The binder covers a mostly helical face of bacteriohemerythrin from Maridesulfovibrio, where nonpolar and aromatic side chains lie among charged ones. It is a 78-residue minibinder that lays two helices against this surface.

Target sequence: MYRIKWNDKYSTGNVEIDKQHMQLFEIFNEYLAEKKKRSSLKYLILSIDLLGYCQEHFKTEEQLMLSANYPFFEEHKSEHANIYAAVENLVNKVYNGDSIDDVAADEFLFSWVEQHIVKKDCDVIEWINNGRI

Starting binder: QKIKKKIKELEKELEKESQKFKELKKELRKLLKEMEKNGNPEGEKKAYQLFAEVFRTSKKIRKLRDELYEVILEMRRQ

Predicted complex (target, then binder):
């Protein structure tokens, strides 16, 4: 069973960003658990929570990149846009009733979000910290 | 000055839509709690209508945020 468990490899060293990543992992794990239980409509609201949380997290990070004049802002924002579109598609499938049995596709999307966090978000924080040296 | 006014207008509209998203999600949670007890078919139709409104509001927020970033970047190029 796929479950993202927080550990130090995910830490960017930024307290607020790390809190947001921990929250995202929790919503993600709860969504899969409720979907597998076929809980009435509870996993539908968790899908909306995931969409909303991605919006707020990407907003936080994009504002940070803009304020720091991060040189790869457009590339990073483009990946946010692609992940966000995939989460929107998940939500749309949940709305239409199409996604109930497609756990593997959900797990692939969540692995992509995890990889984005591990690689791309750390790059942003490293850039900002090096600009302070 | 015109660009700074545009930015403030987009920020205000974003805040309005963000608040609407929160309110719609709150209503959907309330309805789903009530439906877990009853299994009401009329309630299920309302839940999917609210779900659609939440989803449309989310798309509008994303569109407004993309527009805001384009205007901010345009301001910096000037």
């Amino acid at each position: 069973m796929y479950r993202i468990k927080w550990n130090d490899k995910y830490s960017t060293g930024n307290v607020e960003i790390d809190k947001q990543h921990m929250q995202l992992f929790e919503i993600f794990n709860e969504y899969l658990a409720e979907k597998k239980k076929r809980s009435s409509l509870k996993y539908l609201i968790l899908s909306i929570d995931l969409l909303g949380y991605c919006q707020e997290h990407f907003k936080t990070e994009e504002q940070l990149m803009l304020s720091a004049n991060y040189p790869f802002f457009e590339e990073h924002k483009s990946e946010h846009a692609n992940i966000y579109a995939a989460v929107e598609n998940l939500v749309n499938k949940v709305y239409n009733g199409d996604s109930i049995d497609d756990v593997a596709a959900d797990e692939f999307l969540f692995s992509w979000v995890e990889q984005h966090i591990v690689k791309k978000d750390c790059d942003v924080i490293e850039w900002i910290n090096n600009g302070r040296i | 000055q015109k660009i700074k006014k545009k930015i403030k207008e987009l920020e205000k509209e974003l805040e309005k839509e963000s608040q609407k998203f929160k309110e719609l999600k709150k209503e959907l949670r309330k309805l789903l709690k009530e439906m877990e007890k009853n299994g009401n078919p009329e309630g299920e139709k309302k839940a999917y209508q609210l779900f659609a409104e939440v989803f449309r509001t989310s798309k509008k927020i994303r569109k407004l945020r993309d527009e805001l970033y384009e205007v901010i970047l345009e301001m910096r190029r000037q």

All structures and outcomes here come from computation, not from experiment. Each step is compared with the baseline, the best design so far. Swaps are always in the binder, and target residues are identified as such.

## Step 1

Only variants predicted to bind better are worth making. Does Leu28Phe + Phe55Met + Ile61Ser qualify?

Result: It qualifies; predicted binding goes up, and this becomes the baseline. On the first helix, Leu28 has no steady contact, whereas Phe28 reaches target Leu44, Ile48 and Tyr95. On the second, Met55 keeps target Glu88 and Val91 and trades Asn92 for Leu51, while Ser61 only grazes target Gln55, which isoleucine packs against. Fuller nonpolar packing may explain the gain, but no single swap can be credited.

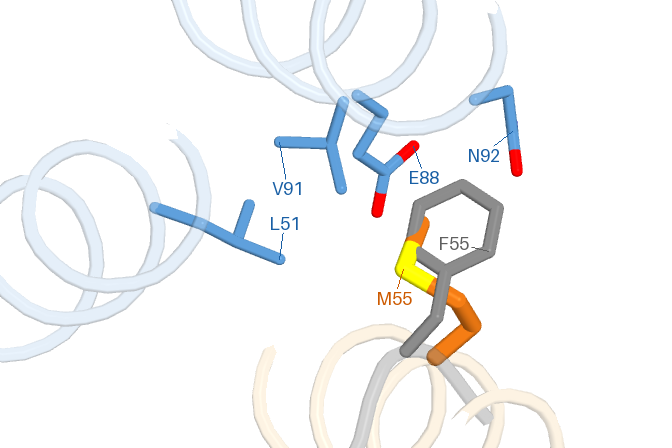
Phe55Met, with the old side chain gray, the new one orange, and target Leu51, Glu88, Val91 and Asn92 blue. These views use one predicted model apiece and draw its polar contacts as dashes; the discussion ignores those that don't recur across predictions.

## Step 2

Can the Arg65Gln variant out-bind the baseline in the model?

Result: No, it ties. On the second helix, glutamine still rests against target Lys59 but loses arginine's salt bridge to target Glu62, which therefore seems dispensable.

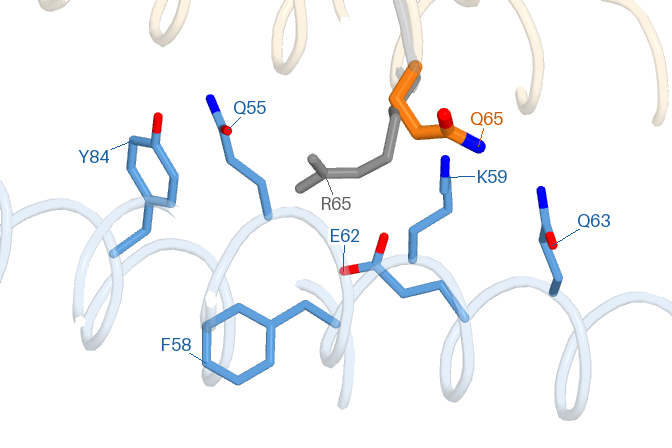
Arg65Gln near target Lys59 and Glu62.

## Step 3

Is Lys26Ala + Ser58Gly + Tyr69Glu predicted to bind less well than the baseline?

Result: Yes, weaker binding is predicted. Position 26 has no steady contact either way. Gly58 gives up serine's packing on target Leu51 and hydrogen bonds to target Gln55, Tyr84 and Glu88. Glu69 loses tyrosine's contact with target Phe73 and hydrogen bond to Glu62, but forms a salt bridge with target Lys77. This step alone cannot apportion the loss.

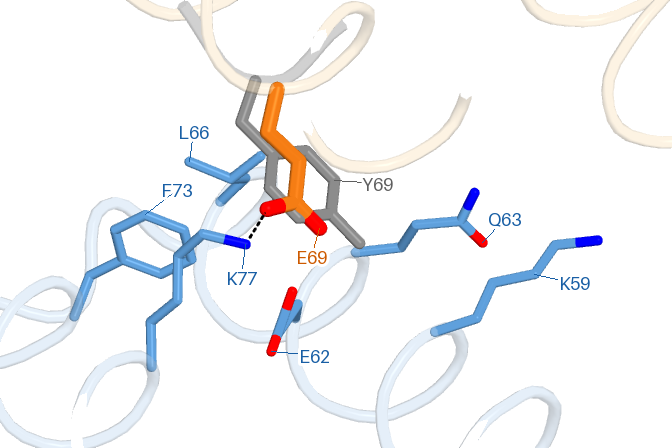
Tyr69Glu among target Glu62, Leu66, Phe73 and Lys77.

## Step 4

Is the binder predicted to be worse after Val54Arg?

Result: Yes, it is predicted to bind worse. Valine on the second helix only brushes target Ile48. Arginine packs against it, but the first helix loses contacts with target Ile45, Ile48 and Tyr95. A long, charged side chain may crowd this nonpolar patch.

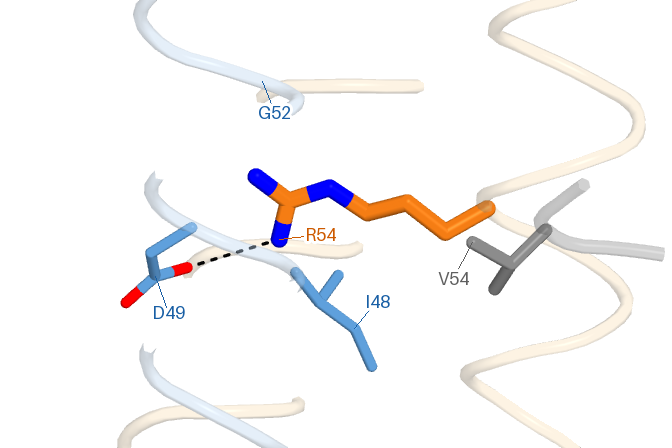
Val54Arg beside target Ile48, Asp49 and Gly52.

## Step 5

Should Tyr48Glu + Met55Tyr + Arg65Pro be considered a downgrade?

Result: Yes, a predicted downgrade. Glu48 loses a backbone hydrogen bond to target Tyr95. Tyr55 leaves target Leu51 and Glu88 for Tyr95 and a hydrogen bond to Asn92, keeping Val91. Pro65 loses target Lys59 and Glu62. Proline disrupts helices, making it a plausible but unproven cause.

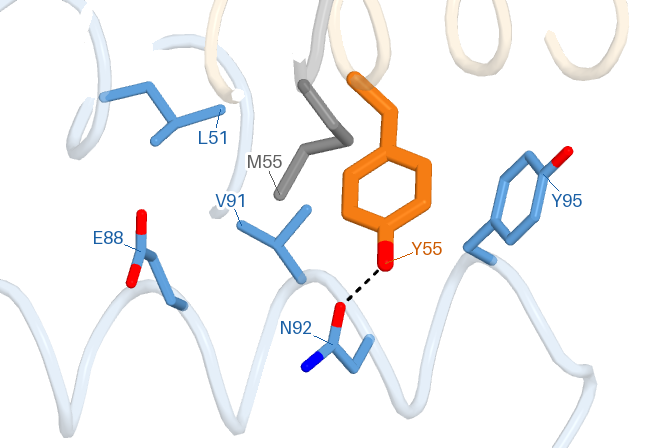
Met55Tyr among target Leu51, Val91, Asn92 and Tyr95.

## Step 6

Does Ser58Gly alone qualify as a predicted improvement?

Result: It doesn't; predicted binding goes down. Midway along the second helix, glycine barely reaches target Gln55 and Tyr84, and serine's hydrogen bonds and packing on target Leu51 disappear. Leaving this spot unanchored may have contributed to the loss in step 3 too.

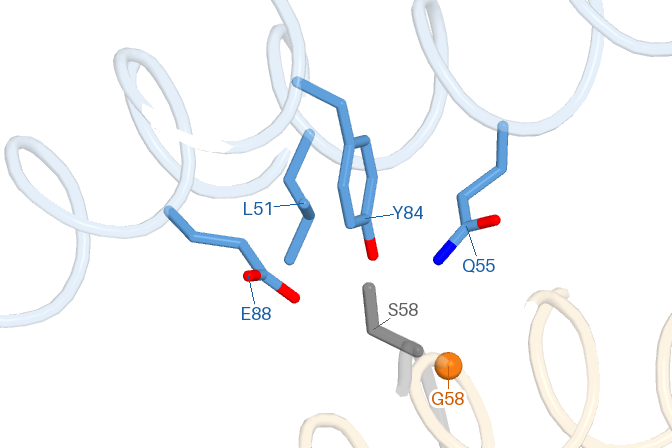
Ser58Gly facing target Leu51, Gln55, Tyr84 and Glu88.

## Step 7

Is Glu36Tyr expected to out-bind the baseline?

Result: No, a tie is expected. Late in the first helix, both side chains lean on target Leu41, so the ring finds no new partner.

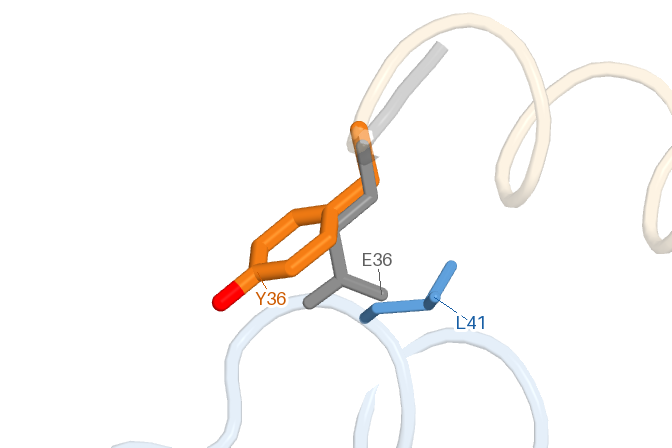
Glu36Tyr next to target Leu41.

## Step 8

Is weaker binding predicted for Ser58Ala?

Result: No, comparable binding is expected. Alanine lacks serine's hydroxyl, yet still packs on target Leu51 and has a backbone hydrogen bond to target Tyr84. Set beside step 6, this suggests that a close fit matters more than the hydroxyl.

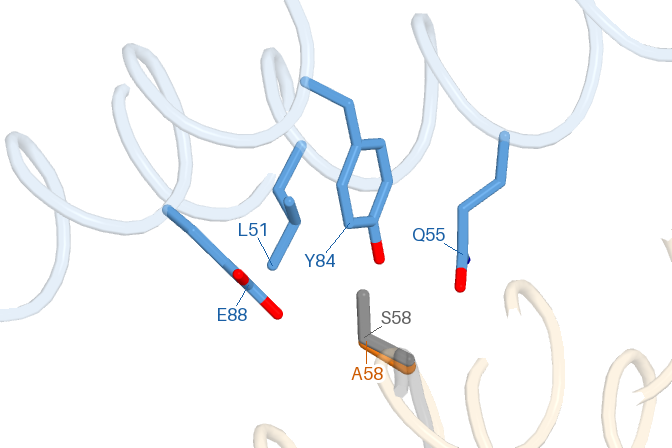
Ser58Ala facing target Leu51, Gln55, Tyr84 and Glu88.

## Step 9

Does Glu15Arg make this a worse binder in the model?

Result: No, modelled binding is about the same. Glu15, on the first helix, hardly meets target Lys59, and arginine makes no lasting contact. The position seems too peripheral for charge reversal to matter.

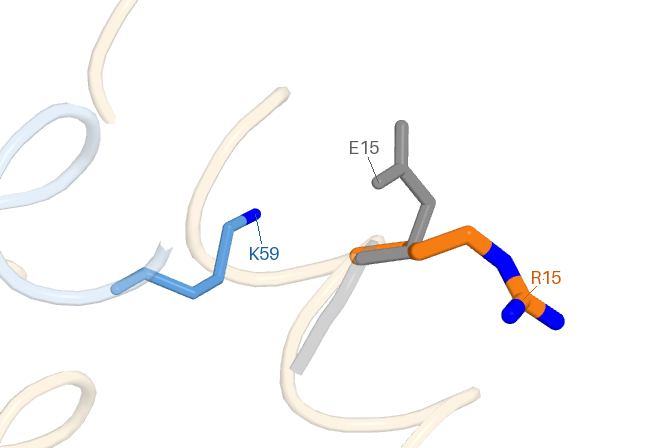
Glu15Arg near target Lys59.

## Step 10

Should Glu15Lys count as a downgrade from the baseline?

Result: No, it is predicted to be essentially a lateral move. Lysine also drops the faint contact with target Lys59 and finds no replacement.

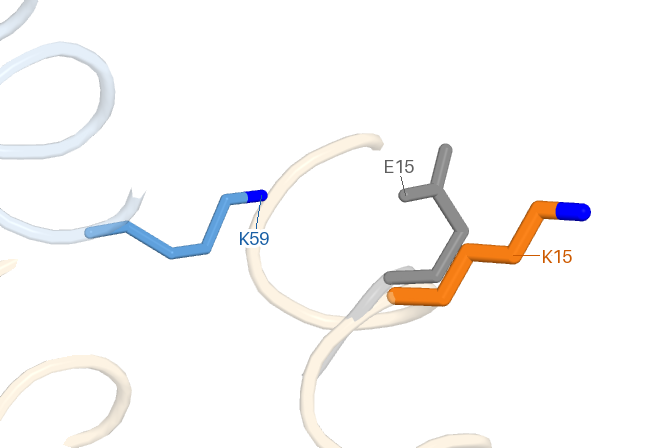
Glu15Lys near target Lys59.

## Step 11

If only predicted gains in binding count, does Tyr69Glu alone qualify?

Result: It qualifies; predicted binding goes up, and this becomes the baseline. Late in the second helix, glutamate keeps tyrosine's packing on target Glu62 and Leu66 and forms a salt bridge with target Lys77. That pairing apparently outweighs losing the Phe73 contact and Glu62 hydrogen bond, and sitting near Glu62's like charge. Shifts elsewhere may help: binder Arg29 and Glu36 gain salt bridges with target Glu30 and Lys37, respectively. In step 3, the accompanying swaps evidently masked the benefit.

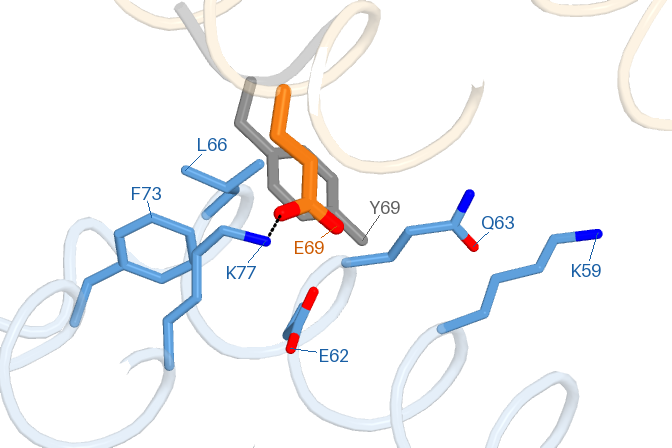
Tyr69Glu among target Glu62, Leu66, Phe73 and Lys77.

## Step 12

Can Arg29His + Ala47Val + Phe51His out-bind the baseline in the model?

Result: No, its predicted binding falls far short. His29 trades salt bridges with target Glu30 and Asp49 for a hydrogen bond to Asp49 and packing on Ile45. Ala47 skims target Leu44, while Val47 meets Tyr95. Phe51 nestles among target Leu44, Ser47, Ile48, Val91, Val94 and Tyr95, but His51 keeps only Tyr95 and adds a hydrogen bond to Asn92. A polar ring probably suits this patch poorly, though that swap is not isolated.

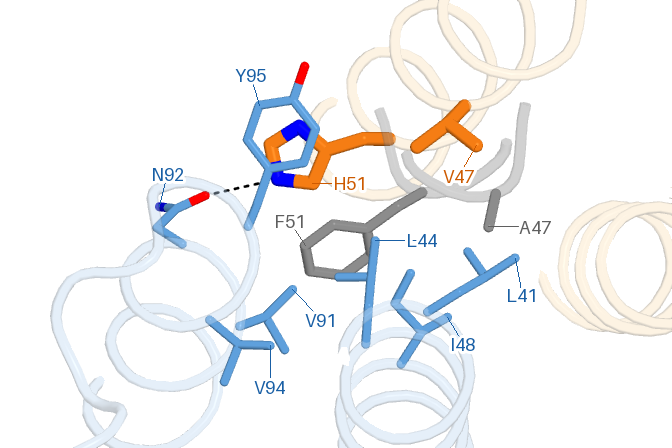
Phe51His and Ala47Val near target Leu44, Ile48, Val91, Asn92 and Tyr95.

## Step 13

Is Tyr48Gln expected to bind less well than the baseline?

Result: No, similar binding is predicted. On the second helix, tyrosine lies against target Leu44 and Val94, whereas glutamine just grazes target Tyr95. Renewed first-helix packing on target Ile45, Ile48 and Tyr95 may compensate.

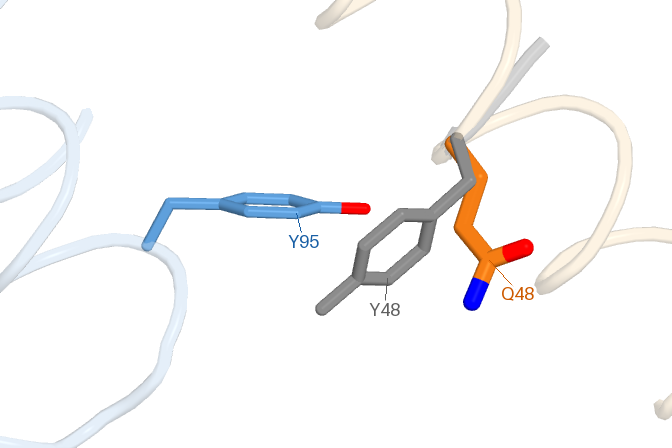
Tyr48Gln beside target Tyr95, with the old binder laid onto the new pose.

## Step 14

Is the binder predicted to be worse after Arg29His alone?

Result: Yes, it is predicted to bind worse. Shorter and mostly uncharged, histidine scarcely reaches target Glu30 and Asp49, losing both salt bridges. This likely accounts for part of the larger drop in step 12.

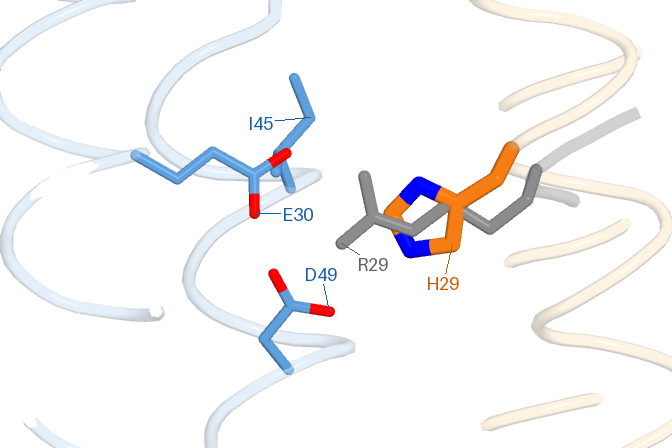
Arg29His near target Glu30, Ile45 and Asp49.

## Step 15

Should Tyr48Glu + Ser58Gly + Arg76Lys be considered a downgrade?

Result: No, the prediction is a lateral move. Glu48 leaves target Leu44 and Val94 and only brushes Tyr95. Gly58 loses target Leu51 and Gln55 but here holds a backbone hydrogen bond to Tyr84. Lys76 keeps arginine's hydrogen bond to the backbone of target Leu66 and adds one to target Asn69. Either bonding feature might explain why glycine is tolerated this time, but the contacts do not settle it.

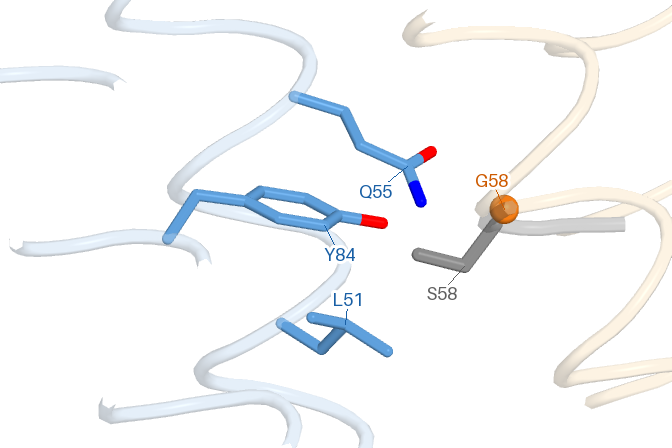
Ser58Gly facing target Leu51, Gln55 and Tyr84.

## Step 16

Does Arg62Ile qualify as a predicted gain in binding?

Result: It doesn't; predicted binding is flat. On the second helix, isoleucine preserves the packing on target Tyr84 but loses the salt bridge to target Glu88, which appears to add little.

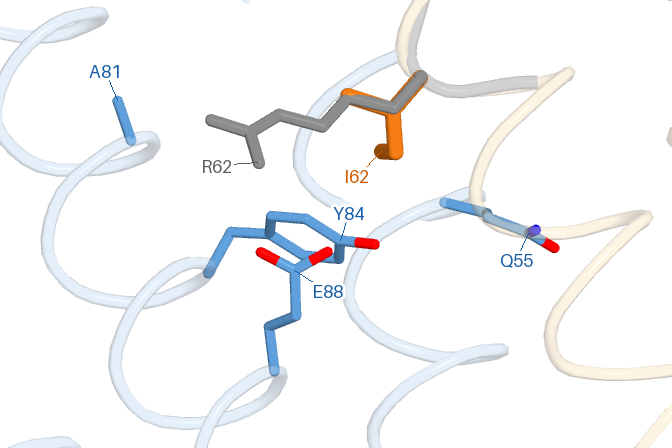
Arg62Ile beside target Tyr84 and Glu88.

## What the predictions favor

The best design carries Leu28Phe + Phe55Met + Ile61Ser + Tyr69Glu and is predicted to bind far better than the starting one.

Final binder: QKIKKKIKELEKELEKESQKFKELKKEFRKLLKEMEKNGNPEGEKKAYQLFAEVMRTSKKSRKLRDELEEVILEMRRQ

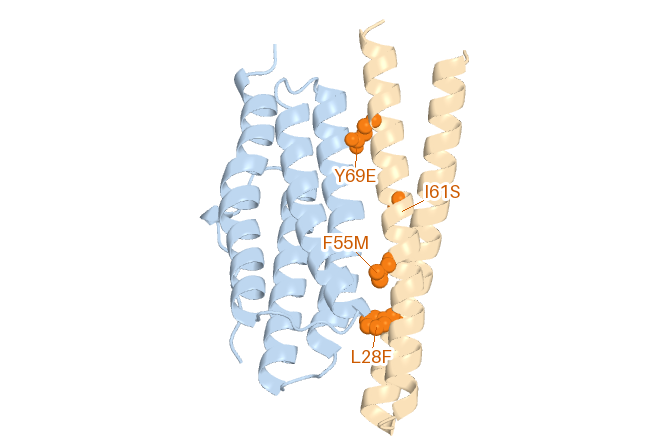
The final complex, with the target pale blue, the binder pale orange and side chains that differ from the start as orange spheres.

The predictions favor nonpolar cover over target Leu44, Ile45, Ile48, Val91 and Tyr95, supplied by binder Phe28, Phe51 and Met55, although none is tested alone. Binder position 58 suits serine or alanine, fitting against target Leu51 and Tyr84. Two charges stand out: arginine at binder position 29, facing target Glu30 and Asp49, and glutamate at 69, facing target Lys77. Binder positions 15, 36, 48, 62 and 65 accept the single swaps tried.

The predictions disfavor arginine at 54, histidine at 29 and, in most settings tried, glycine at 58. Histidine at 51 and proline at 65 are also best avoided, though the evidence against them comes only from combined swaps.